# Reading a minibinder interface on a response regulatory domain

Target, a bacterial response regulatory domain-containing protein: MTDETIILIAEDDFGHYALVKKNLWRSCVYSDILHFKDGQEILDFVFMRNSAGVRRQPNASYVLLLDIRMPKVDGVEVLTQIKQDKDLKNMPVIILTTTDDPQEVQRCYERGANLYITKPTDYNAFMDTVERLGHFLSIQSVKVPRVPMASEMAGISG

Starting minibinder, 64 residues: MSEEKIRELAEEILKDVKKRGIDDENSALMYGYMFLVQKGYSEEEIEEVLKVFMKLFREDKARR

The site combined a hydrophobic patch (target Ile94, Leu115, Leu133 and Phe136) with more polar neighbors (target Gln106, Tyr109, Asn114 and Arg132). The binder covered it mainly with helix 2. All structures and changes in binding described here were computed, not measured. Each mutant was built on the best design so far, the incumbent, and compared with it.

## Around target Arg132

I46D changed a helix 3 isoleucine that only grazed target Arg132. The predicted effect on binding was strongly detrimental, and no reliable complex emerged. So marginal a contact hardly explained this; the isoleucine may instead have supported the binder's own fold.

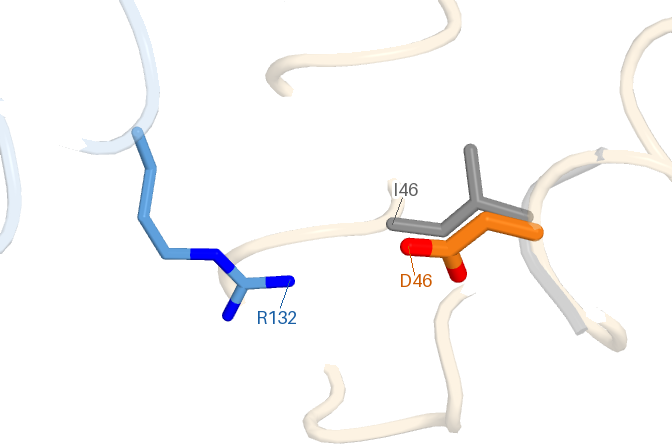
I46D laid onto the incumbent's pose near target Arg132, with the old side chain gray, the new one orange and the target blue. Each close-up shows one of several predicted models, with close polar atoms joined by dashes; the description keeps to bonds found in a majority of the models.

V37Q replaced a helix 2 valine that rested against target Arg132. This form was predicted to grip far less tightly and could not be placed with confidence. A compact nonpolar group probably suited the arginine's aliphatic stem better than a longer amide did.

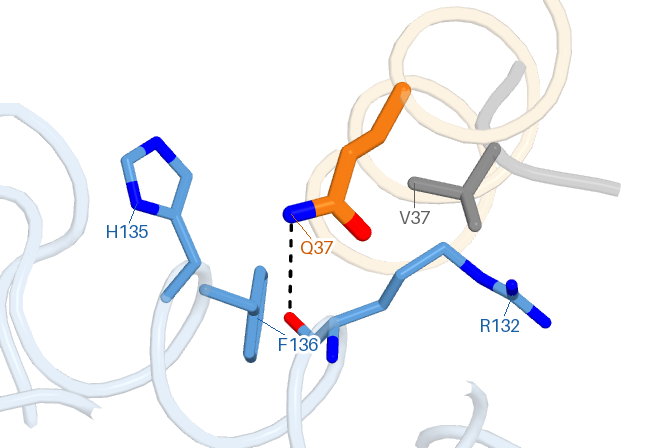
V37Q beside target Arg132, His135 and Phe136.

I46K put a positive charge in place of the isoleucine at the fringe of target Arg132. The mutant was expected to bind far less avidly than the incumbent, and its placement was uncertain. With both charges disfavored, the likelier problem was the loss of hydrophobic packing.

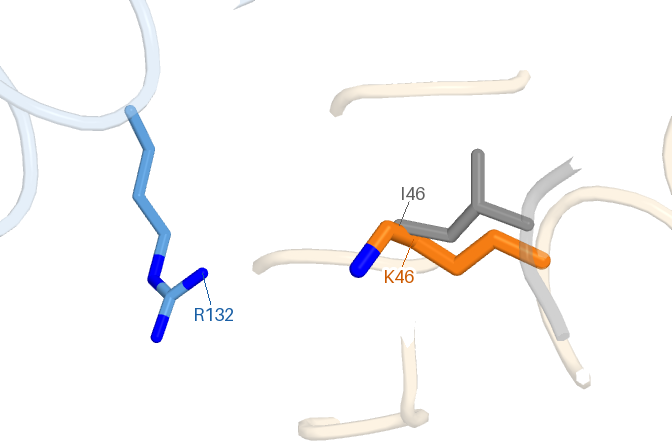
I46K near target Arg132.

Y33H+V37E altered binder Tyr33, which hydrogen-bonded to the backbone of target Arg132 and lay against target Phe136, along with the valine beside that arginine. The pair disfavored binding in the model, leaving no dependable pose. Reduced nonpolar surface was a plausible cause, though neither change could be blamed alone.

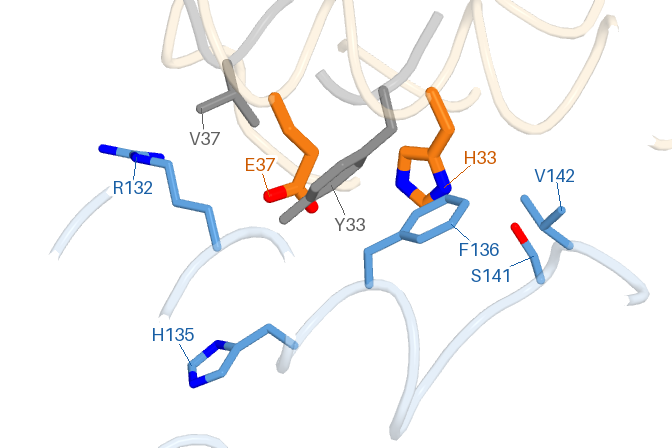
Y33H+V37E with target Arg132, His135 and Phe136.

## Helix 2 near target Tyr109 and Asn114

N26Q+Y31F changed binder Asn26, which hydrogen-bonded to the backbone of target Lys143 and touched target Pro145, and binder Tyr31, which leaned on target Tyr109. The computed effect was favorable, and this mutant became the incumbent. Binder Gln26 lay against target Lys143 without the hydrogen bond, binder Phe31 reached target Leu115 as well as Tyr109, and binder Met34 gained target Ile117. Broader packing may have helped, but the credit could not be divided.

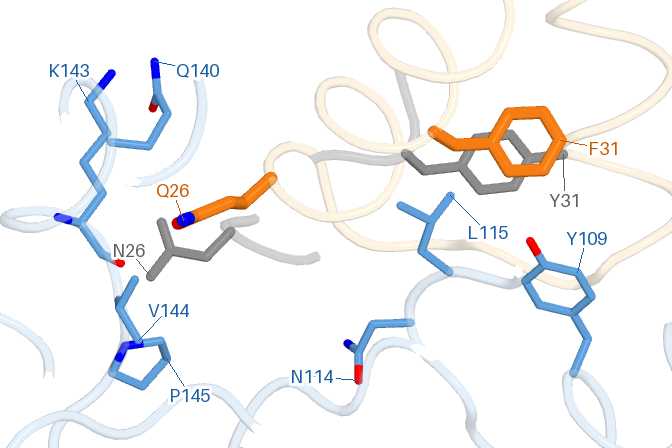
N26Q+Y31F with target Tyr109, Leu115, Lys143 and Pro145.

S27N+F31Y enlarged a serine hydrogen-bonded to target Asn114 and restored the hydroxyl on the ring touching target Tyr109 and Leu115. This form was predicted to grip more tightly and was carried forward. Binder Asn27 kept the hydrogen bond and also nestled against target Asn114, while the ring kept its partners. The closer fit of the amide was a possible explanation, although this pair did not isolate it.

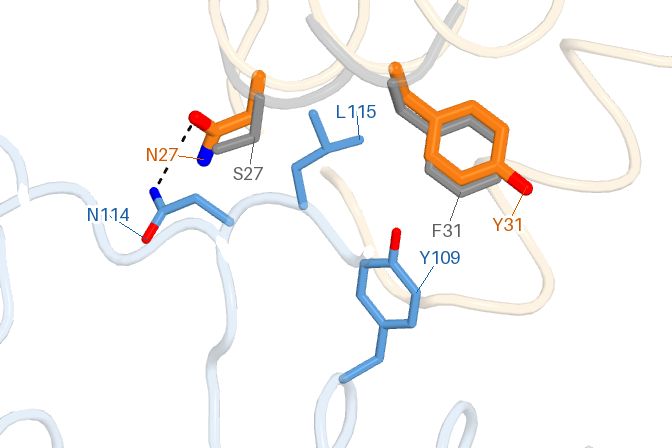
S27N+F31Y with target Tyr109, Asn114 and Leu115.

## The patch around target Phe136

M30L changed a helix 2 methionine lying among target Ile94, Asn114, Leu115 and Phe136. The mutant was expected to bind much less avidly than the incumbent. Leucine retained the hydrophobic partners but lost target Asn114, suggesting that methionine's reach and flexibility mattered beyond its hydrophobicity.

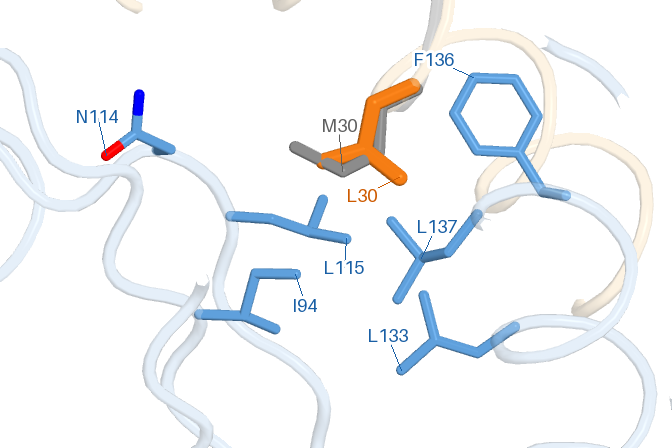
M30L among target Ile94, Asn114, Leu115 and Phe136.

L29Y replaced the neighboring leucine, which touched target Phe136. This change was predicted to disfavor binding. Tyrosine still met that ring, and the backbone of binder Lys19 gained a hydrogen bond to target Gln106, so the contacts did not explain the decline.

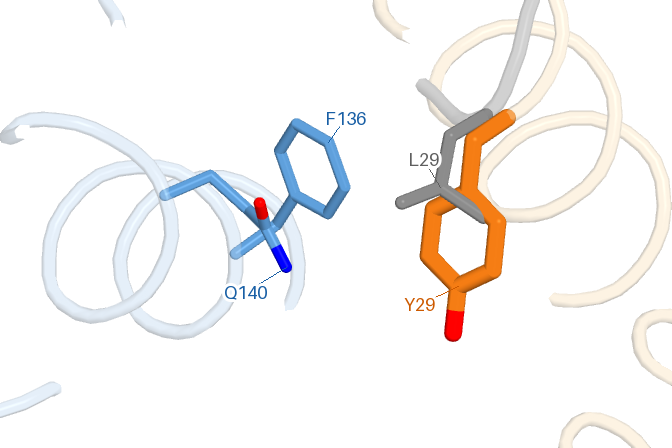
L29Y beside target Phe136 and Gln140.

Y33V removed the ring that lay against target Arg132 and Phe136. The modelled effect was strongly detrimental. Valine touched target Phe136 and Ile139, and the binder shifted: its Met34 gained target Phe136, but its Arg20, Leu29 and Met30 lost target Gln106, Phe136 and Ile94, respectively. The tyrosine apparently helped hold the whole interface in register.

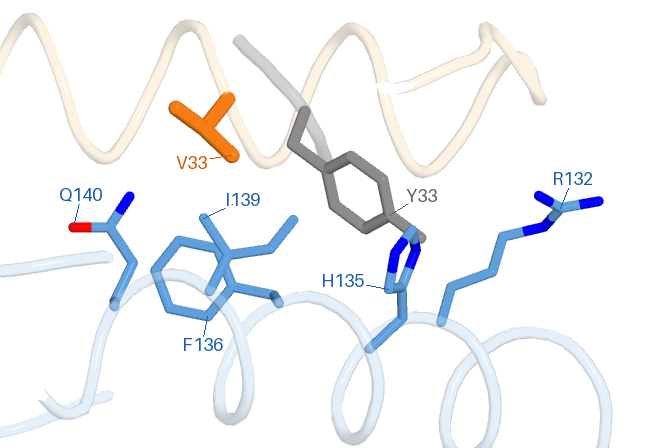
Y33V with target Arg132, Phe136 and Ile139.

Y33F+Q38S took the hydroxyl from that same ring and shortened binder Gln38, a helix 2 residue hydrogen-bonded to the backbone of target Thr118. This form was predicted to grip far less tightly, with no trustworthy arrangement on the target. Loss of the hydroxyl, of glutamine's reach or of both could have been responsible.

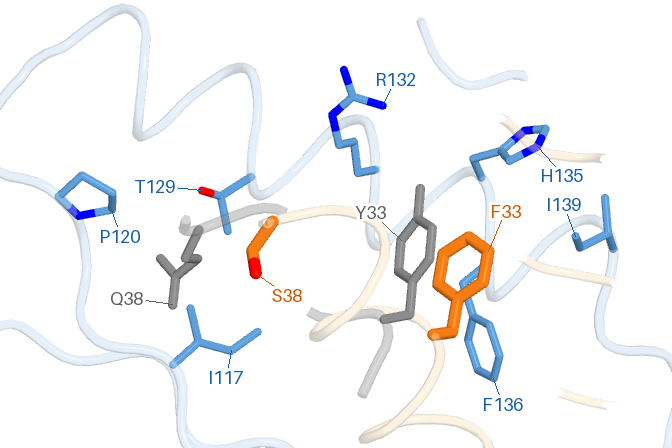
Y33F+Q38S with target Ile117, Thr129, Arg132 and Phe136.

## Helix 1 and target Gln106

R20Y replaced a helix 1 arginine that hydrogen-bonded to target Gln106 and leaned on target Tyr109. The mutant was expected to bind more avidly and became the incumbent. Tyrosine lay across target Val105, Gln106 and Tyr109, where a broad aromatic face probably more than repaid the lost hydrogen bond.

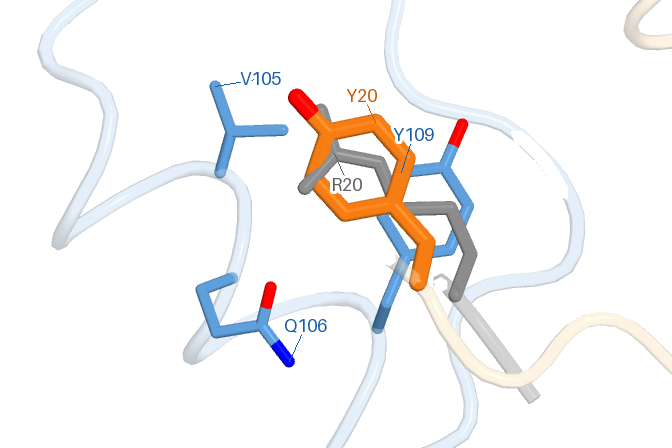
R20Y with target Val105, Gln106 and Tyr109.

## Along helix 2 and the adjoining loop

N27S shortened the asparagine that both hydrogen-bonded to and pressed against target Asn114. The change disfavored binding in the model. Serine kept only the hydrogen bond. This isolated position 27 and supported the inference that asparagine's extra packing was useful.

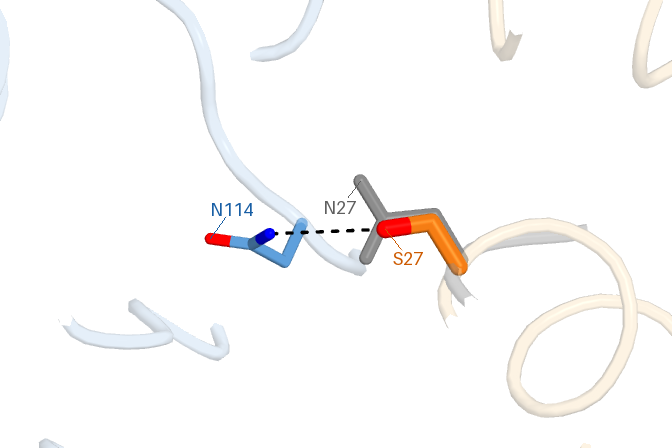
N27S beside target Asn114.

M30I put a beta-branched residue where methionine met target Ile94, Asn114, Leu115 and Phe136. The predicted effect was detrimental. Isoleucine reached only target Leu115 and Phe136, and binder Met34 lost target Leu115. As with leucine, a shorter, branched chain seemed to fill the space less well.

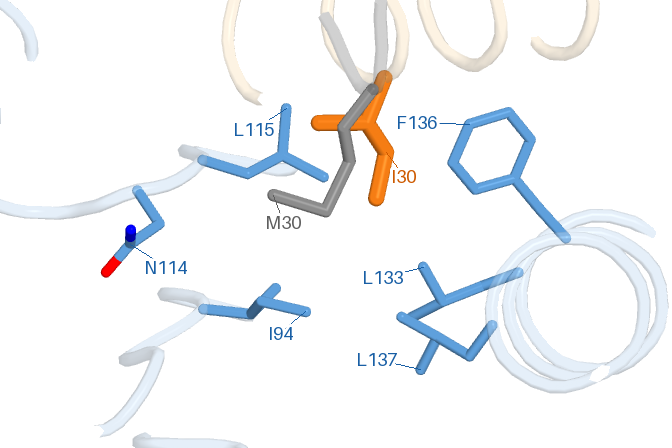
M30I among target Ile94, Asn114, Leu115 and Phe136.

Y33N+V37W changed the tyrosine that touched target Arg132 and Phe136 and bonded to the arginine's backbone, plus the valine resting on that arginine. This form was predicted to grip much less tightly. Binder Asn33 hydrogen-bonded to target Arg132 and touched Phe136, while binder Trp37 lay against target Arg132 and Asp128, bonding to the latter's backbone. Despite other gains, binder Leu29 lost target Phe136, and binder Met34 lost target Leu115 and Thr129. The new contacts may have come at the expense of central packing.

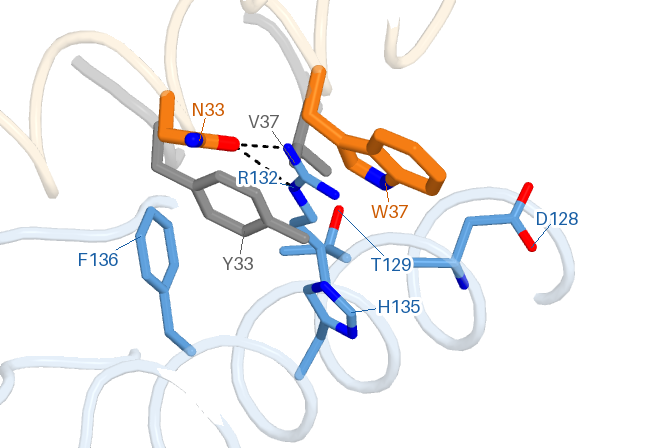
Y33N+V37W with target Asp128, Thr129, Arg132 and Phe136.

N27S+L29V trimmed the side chains that met target Asn114 and Phe136, respectively. The mutant was expected to bind less avidly than the incumbent. Serine scarcely reached its partner, whereas valine stayed in contact. Since N27S alone had been unfavorable, valine's contribution remained unclear.

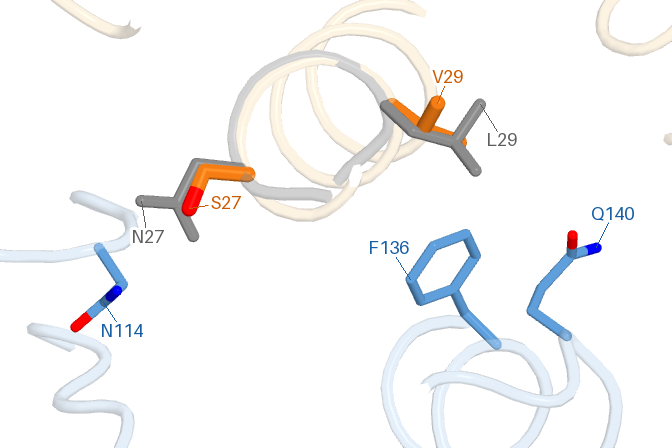
N27S+L29V with target Asn114, Phe136 and Gln140.

M30V+Y41D shortened the methionine on the hydrophobic patch and replaced a loop tyrosine whose backbone hydrogen-bonded to target Arg132. Together they strongly disfavored predicted binding, and no convincing complex was obtained. Valine's short reach fitted the pattern at position 30, but the aspartate may also have contributed.

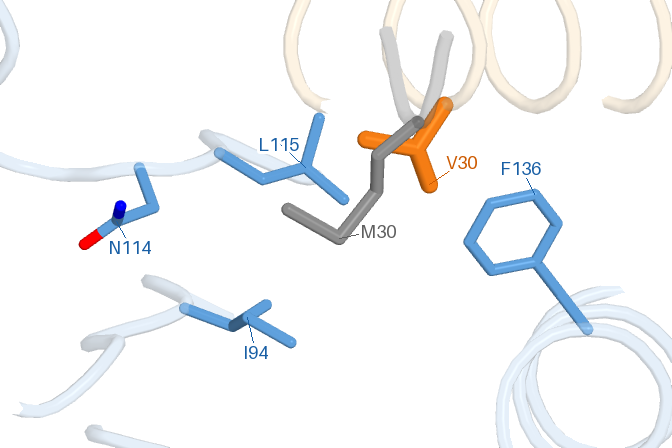
M30V among target Ile94, Asn114, Leu115 and Phe136.

M30L+S42N changed that methionine together with a loop serine that only brushed target Arg132. The computed effect was detrimental. Leucine held target Leu115 and Phe136 but missed Ile94 and Asn114, and the new asparagine remained peripheral. Lost reach was again the likely cause. The setback was smaller than for M30L alone, but the incumbents differed, so S42N could not be credited.

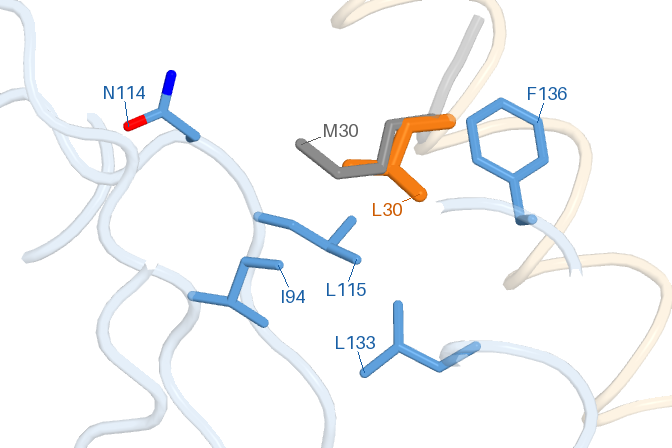
M30L with target Ile94, Asn114, Leu115 and Phe136.

## The whole interface

The best design carried R20Y+N26Q+S27N, with position 31 back at tyrosine. It ranked far above the start in predicted binding, and its interface was modelled with confidence.

Its sequence: MSEEKIRELAEEILKDVKKYGIDDEQNALMYGYMFLVQKGYSEEEIEEVLKVFMKLFREDKARR

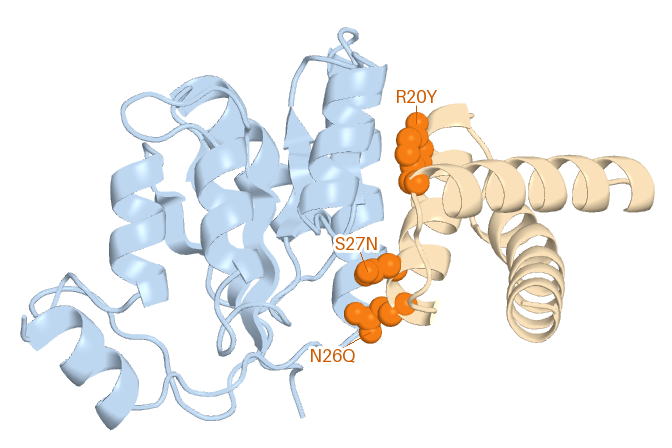
The final complex, with the target pale blue, the binder pale orange and side chains that differ from the start as orange spheres.

The predictions favored a flexible hydrophobic center on helix 2. Binder Met30 spanned target Ile94, Asn114, Leu115 and Phe136, while binder Met34, never itself varied, covered target Leu115, Ile117, Thr129 and Leu133. Around them, the preferred binder residues were Tyr33 across target Arg132 and Phe136, Leu29 on target Phe136, compact Val37 on target Arg132, and aromatic Tyr20 on the target helix bearing Tyr109. Polar links came from binder Asn27 to target Asn114, binder Gln38 to the backbone of target Thr118, and binder Glu43 and the Tyr41 backbone to target Arg132. Binder Gln26 was retained without a separate test.

The changes to avoid, by these predictions, were branched residues at binder position 30, smaller side chains at 33, serine at 27, tyrosine at 29, a longer polar residue at 37 and either charge at 46.